Student: The target is an acyltransferase from Flavobacterium: MEVQNKNSEIHIGNNVAISNAFSIECMTKVSIEDNVLIGHNCSLLDNDGHDLNIDKRRNGVVKSEPIHICQNVFLGSNVTVLKGVTIGENSIIGNGSIVTTNIPRNVIACGNPAKVVREL

The starting nanobody, numbered sequentially along its chain, is: QVQLQESGGGLVQPGGSLRLSCAASGSVSSTNLMGWYRQTPGNQRELVATIILENNINYADSLKGRFTISRENAENTVYLQMNSLKPEDTAIYYCKYLDLSSPSLDDEYWGQGTQVTVSS

Predicted structure:
Amino acid sequence: MEVQNKNSEIHIGNNVAISNAFSIECMTKVSIEDNVLIGHNCSLLDNDGHDLNIDKRRNGVVKSEPIHICQNVFLGSNVTVLKGVTIGENSIIGNGSIVTTNIPRNVIACGNPAKVVREL
Amino acid sequence: QVQLQESGGGLVQPGGSLRLSCAASGSVSSTNLMGWYRQTPGNQRELVATIILENNINYADSLKGRFTISRENAENTVYLQMNSLKPEDTAIYYCKYLDLSSPSLDDEYWGQGTQVTVSS
């Protein structure tokens, strides 16, 4: 887990199970609530790493927005969650998904970008 | 292919208890969701409870406290302990299995259903 800002915060709740090769890159806040399951090789990135504008790449402002993984969420293997995403409680994110927008509670979502495929 | 065998339904008086079981066999994945849903005539199936591994458990809000889902470790069998049964719990109870290693999360299987009748 990498914390890149002294005012940033990582919260991990109770009974969280995380498989190998998990990565958090946190500039603002990443929270993972109780009973979350995280598969192999998942990444939570609350920031873009550098400004995406080609003129500002080395000197630009890095944009960050909090990530919130609500209770009882299941992340499959090789899931990436991008800045500003909230994944609602009990939801399931399929293997290999890239989550770029909020996911409601009690749904099954997958893909790149991840989309809701059906209710739980 | 996955086959589900349900058992444990029947007739019980109000306030009584029943324990449903569902055994999954065939091409069972190591990472799966199993659970119980119920259906009354003219209505859609509704969630009762789901479990992933040993600690990712979701209950319908109205049933929390009266029903308990559990699973046998290596046998891919889940149980639903139903206590303090009421006439409104009368329904066909279906076991559900979802392969969480499936890329599209569409490997979903249902049991044949077991009738639970709560009547004096």

Tutor: All the structures and binding outcomes here come from computation, not from experiment.

Student: What does T31→A do in the binder's CDR1?

Tutor: It ranks about the same. T31 rests against the target's F74, while the smaller alanine makes no lasting contact. That touch seems dispensable, and the starting design remains the current lead.

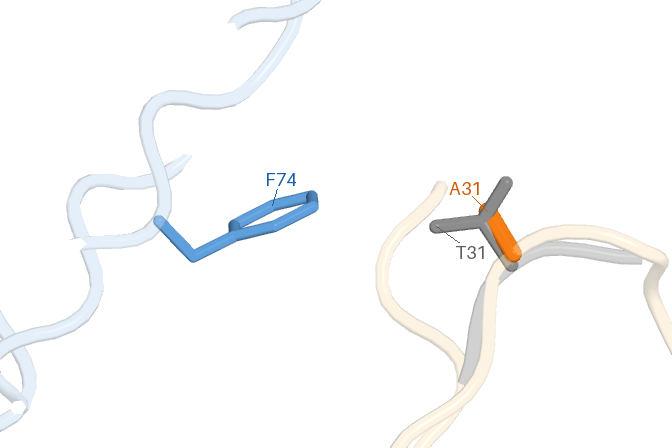
T31→A beside target F74, with the old side chain gray, the new one orange and target residues blue. Throughout, dashed lines are the polar contacts of just the one model drawn; the discussion ignores those that don't recur across predictions.

Student: What about I57→Y in CDR2, with S101→H and P103→L in CDR3?

Tutor: That variant ranks far worse. In the current lead, the backbones of I57 and S101 hydrogen-bond to target N72 and N95 respectively, and P103 grazes N95 and C110. The variant cannot be placed reliably on the target. Larger side chains might crowd the interface or reshape the loops, but no single change can be blamed.

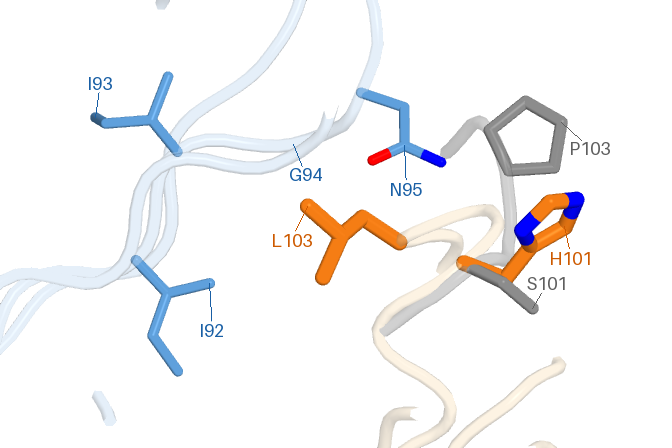
P103→L and S101→H laid onto the earlier pose, near target I92, I93, G94 and N95.

Student: And L100→Y alone, in CDR3?

Tutor: By the model, it is far less likely to bind. L100 lies against the target's hydrophobic F74 and I92, and with tyrosine no dependable binding arrangement emerges. I infer that this spot suits leucine's shape and accommodates a large ring with a polar hydroxyl poorly.

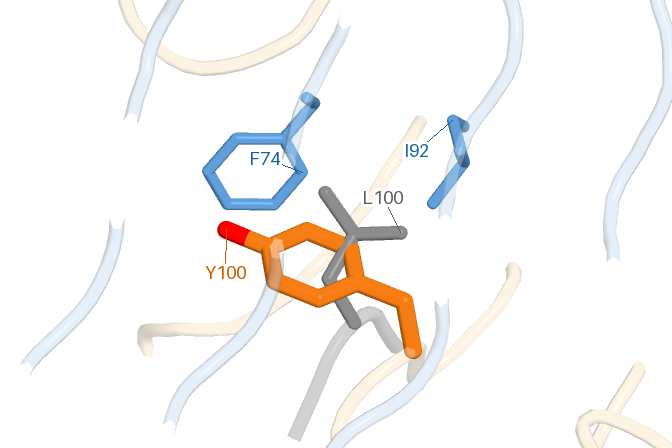
L100→Y with target F74 and I92.

Student: How do I57→N, S101→I and L105→Q fare together?

Tutor: They rank far worse, and the binder's placement becomes uncertain. Positions 57 and 101 again concern backbone hydrogen bonds. L105, in CDR3, sits against target G94 and I108 while its backbone bonds to R118. Polar glutamine may suit that nonpolar surface badly, though the other changes could also be responsible.

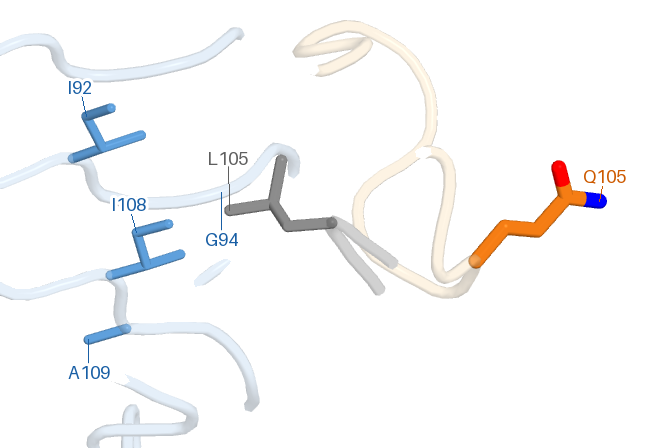
L105→Q laid onto the earlier pose, near target I92, G94, I108 and A109.

Student: What happens with N56→D and N58→I in CDR2?

Tutor: The pair ranks far worse. N56 hydrogen-bonds to the target backbone at N35 and N72. Aspartate still touches L37 and N72 but loses those bonds, plausibly because it lacks asparagine's hydrogen-donating amide. I58 stays against target N90 without the hydrogen bond N58 makes, and the binder's I57 loses its backbone bond to N72. The loop's polar attachment unravels, though the two effects cannot be separated.

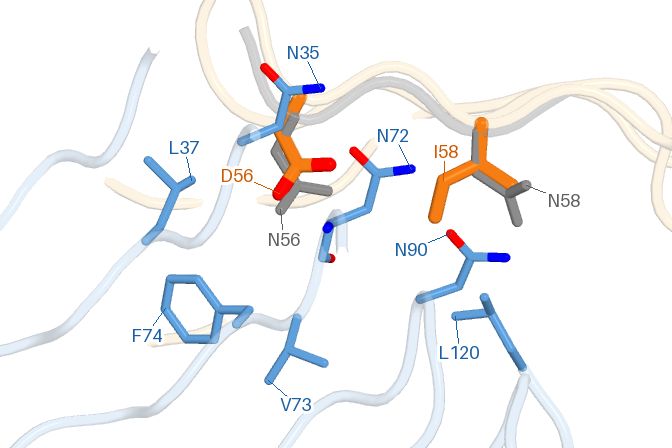
N56→D and N58→I among target N35, L37, N72, F74 and N90.

Student: Suppose L53→K in CDR2 comes with L100→F and L105→N?

Tutor: Binding becomes far less likely, by the model. These leucines cover target L37, the F74 and I92 patch, and G94 and I108, respectively. With a charge, a ring and a short amide in their places, no trustworthy complex is predicted. Phenylalanine may share tyrosine's difficulty at 100, but it is not isolated here.

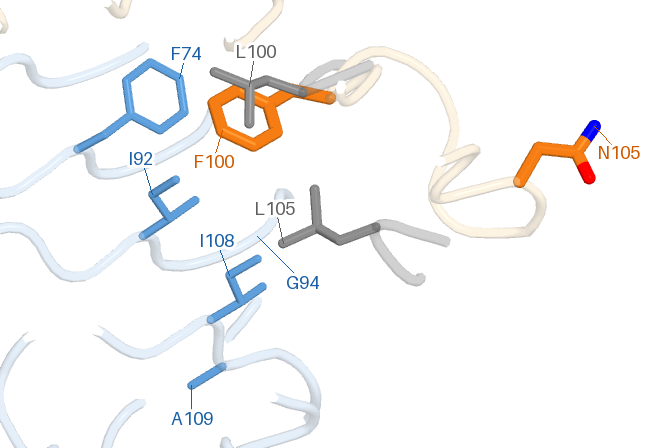
L100→F and L105→N laid onto the earlier pose, near target F74, I92, G94 and I108.

Student: What does L105→P do by itself?

Tutor: It ranks worse. Proline keeps the backbone bond to target R118 but meets V117 instead of G94 and I108. Elsewhere, the binder's N58 loses its hydrogen bond to N90. Keeping the R118 bond is evidently not enough, so leucine's reach across the surface probably matters.

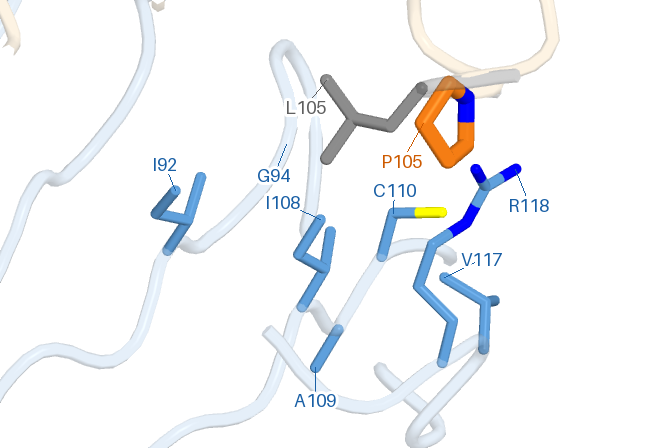
L105→P near target G94, I108, V117 and R118.

Student: How about L100→F with D106→E, both in CDR3?

Tutor: This ranks far worse, with no convincing placement on the target. D106 only brushes target R118, and glutamate preserves its charge. Losing leucine's fit against F74 and I92 is my stronger suspicion, given the other aromatic variants, although D106→E could contribute.

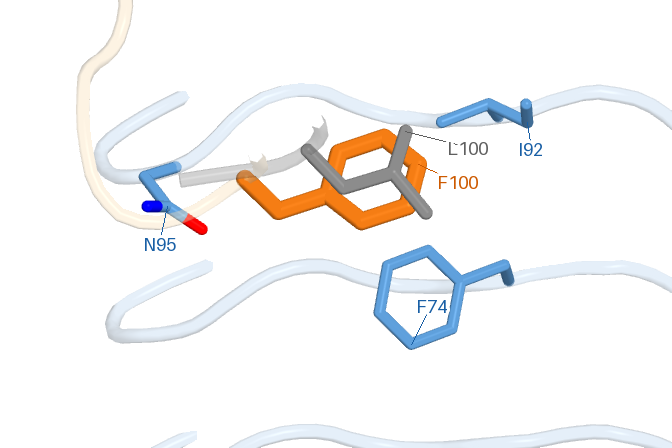
L100→F beside target F74, I92 and N95.

Student: And S104→D in the same loop?

Tutor: It ranks better and becomes the current lead. Serine and aspartate both make only glancing contact with target C110, so the contacts do not explain the gain. Aspartate might influence the loop's shape, but that is conjecture.

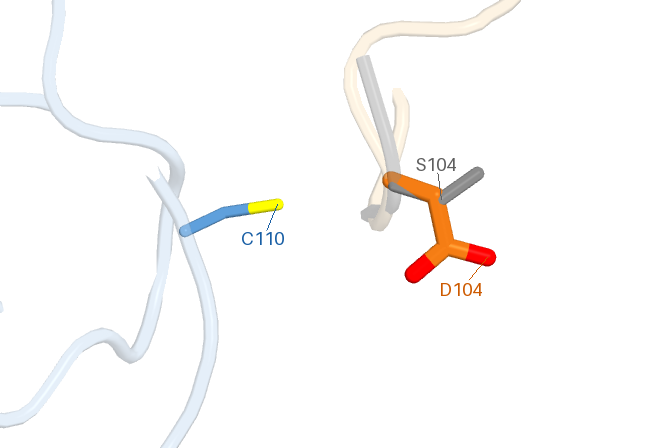
S104→D near target C110.

Student: With D104 in place, what do I52→L in CDR2 and E108→L in CDR3 do?

Tutor: The variant ranks far worse. I52 spans target L37, F74 and I92, whereas leucine, branching farther from the backbone, keeps only F74. L108 cannot form the salt bridge that E108 makes with target R118. New contacts from binder L33 to I92 and binder L105 to C110 apparently fail to compensate, and either change could be the costly one.

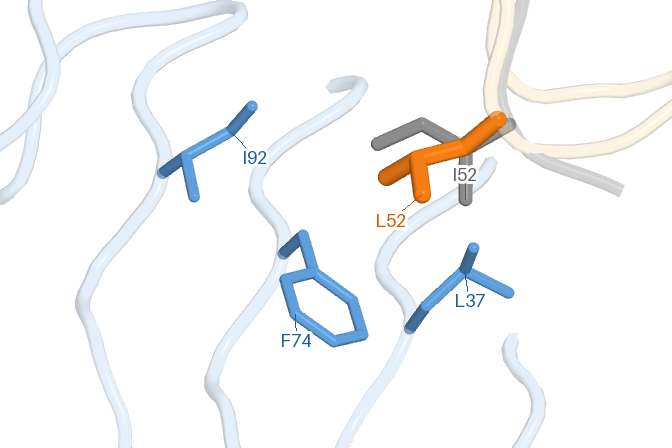
I52→L with target L37, F74 and I92.

Student: What of L53→E, together with L98→M and P103→F in CDR3?

Tutor: By the model, that combination is far less likely to bind, and its position is unresolved. In the current lead, L53 touches target L37, L98 skims I108 and R118, and P103 skims N95. Replacing proline could loosen CDR3, but these contacts do not identify the cause.

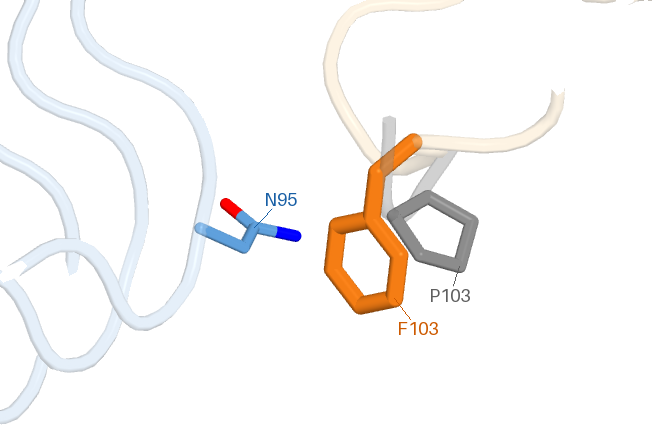
P103→F laid onto the earlier pose, near target N95.

Student: How does N58→M fare with K96→R, at the base of CDR3?

Tutor: It ranks better, and both changes join the current lead. Methionine gives up the hydrogen bond to target N90 but still lies against it, so that bond seems optional. R96, like lysine, leaves a positive charge near target R118. The binder's N56 also shifts its bond from N72's backbone to its side chain. Methionine's flexibility may help it fit, but neither change can claim the gain alone.

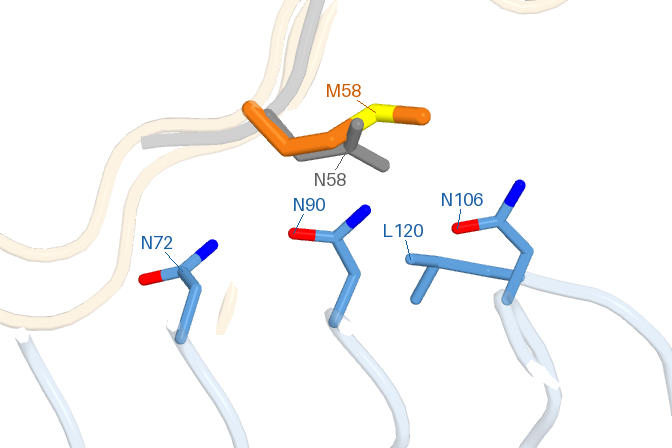
N58→M among target N72, N90, N106 and L120.

Student: Next, R96→G, L100→K and D104→E?

Tutor: They rank far worse, leaving no reliable picture of the complex. Glycine removes the like charge near target R118 but may loosen the loop, and glutamate lengthens a residue that hardly reaches C110. Lysine brings a charge to the position facing hydrophobic F74 and I92, which is my main suspect, though unproven.

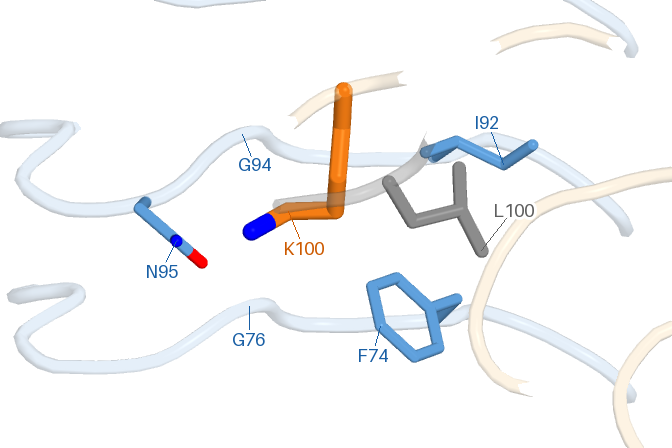
L100→K laid onto the earlier pose, near target F74, G76, I92, G94 and N95.

Student: And I52→R with R96→I and L100→I?

Tutor: This variant ranks far worse. R52 keeps target F74 but loses L37, and both 52 and 100 lose I92. The binder's L105 gains C110 while losing its backbone bond to R118. I96 removes the like charge beside R118, yet any benefit is outweighed. Poorer coverage of the hydrophobic patch is a plausible cause.

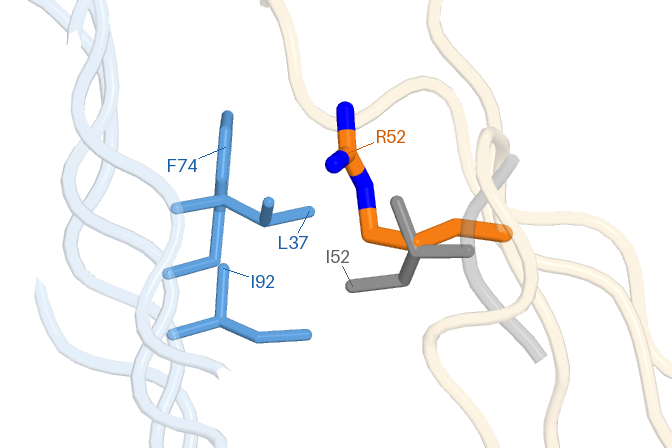
I52→R with target L37, F74 and I92.

Student: What comes of T31→I, L53→E and S101→E?

Tutor: Together they rank better, and all are carried into the current lead. I31 offers target F74 a more hydrophobic neighbor than threonine. E53 still meets L37, presumably through its carbon chain, and E101 grazes N95 as serine does in the preceding lead. The binder's N55 gains contact with target N15, while N56 loses its bond to N72's side chain. Credit cannot be divided, but L53→E is clearly tolerable here, despite appearing in an earlier losing combination.

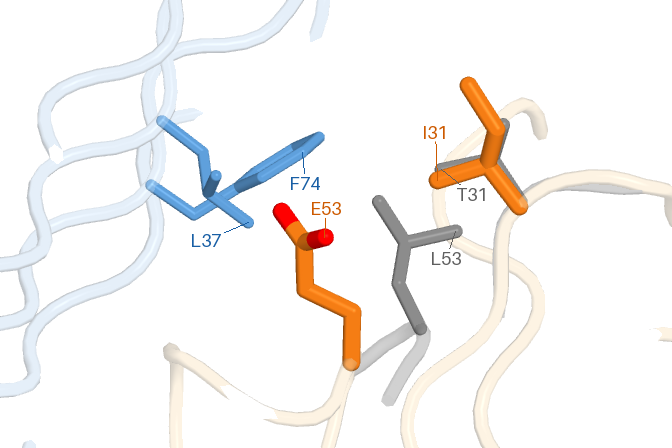
T31→I and L53→E beside target L37 and F74.

Student: What about I57→L and L105→N?

Tutor: They make binding far less likely, by the model. Both positions keep their backbone bonds, to target N72 and R118 respectively. However, N105 loses G94 and I108, while binder E53 and N55 lose L37 and N15. This fits the idea that 105 needs nonpolar reach, though I57→L may share the blame.

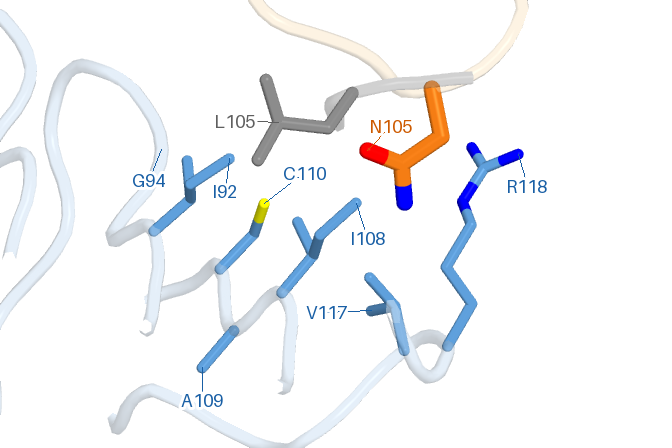
L105→N near target G94, I108, V117 and R118.

Student: And E53→V with N56→Q?

Tutor: That ranks worse, so the current lead stands. V53 touches target F74 as well as L37, and Q56 keeps the backbone bonds to N35 and N72 while adding V73. Binder E54 gains L37 and L105 gains C110, but I52 loses L37 and N55 loses N15. The contacts give no clear explanation, and adding more does not guarantee a better rank.

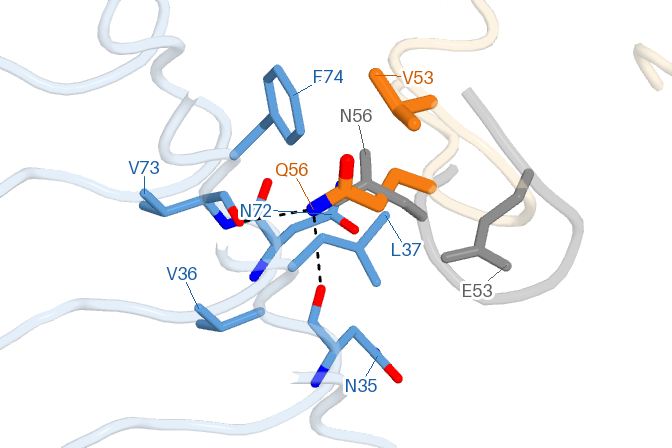
N56→Q and E53→V among target N35, L37, N72, V73 and F74.

Student: Which design is best overall?

Tutor: The one carrying T31→I, L53→E, N58→M, K96→R, S101→E and S104→D. It ranks far better than the start, with a confidently predicted interface.

Its sequence is: QVQLQESGGGLVQPGGSLRLSCAASGSVSSINLMGWYRQTPGNQRELVATIIEENNIMYADSLKGRFTISRENAENTVYLQMNSLKPEDTAIYYCRYLDLESPDLDDEYWGQGTQVTVSS

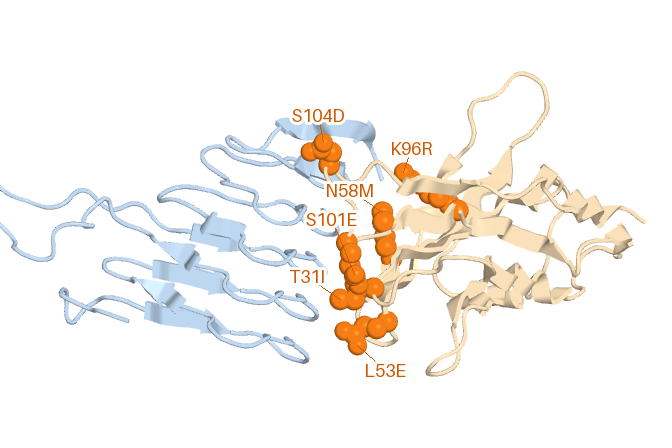
The final complex, with the target pale blue, the binder pale orange and side chains differing from the start as orange spheres.

Student: So what does this target want from a binder?

Tutor: The predictions favor well-fitted aliphatic side chains on its hydrophobic surface: binder I52 against target L37 and F74, L100 against F74 and I92, and L105 against G94 and I108. Single changes support leucine at 100 and 105, while the evidence for I52 comes from combinations. Binder I31 adds contact with F74, and framework Y37 meets target L120.

Around these, they favor an amide at binder 56, preferably asparagine, bonding to the target backbone at N35 and N72, with I57's backbone also engaging N72. Flexible M58 lies against target N90 and N106. Target R118 takes a backbone bond from L105 and a salt bridge from acidic E108. Aspartate is preferred to serine at 104 for unclear reasons, and glutamates at 53 and 101 are accommodated.

The predictions argue against rings or charge at 100, proline or polar residues at 105, and combinations that break the bonds from 56 and 57 or the salt bridge from 108. Even a swap between leucine and isoleucine deserves caution, since shape appears to matter here alongside hydrophobicity.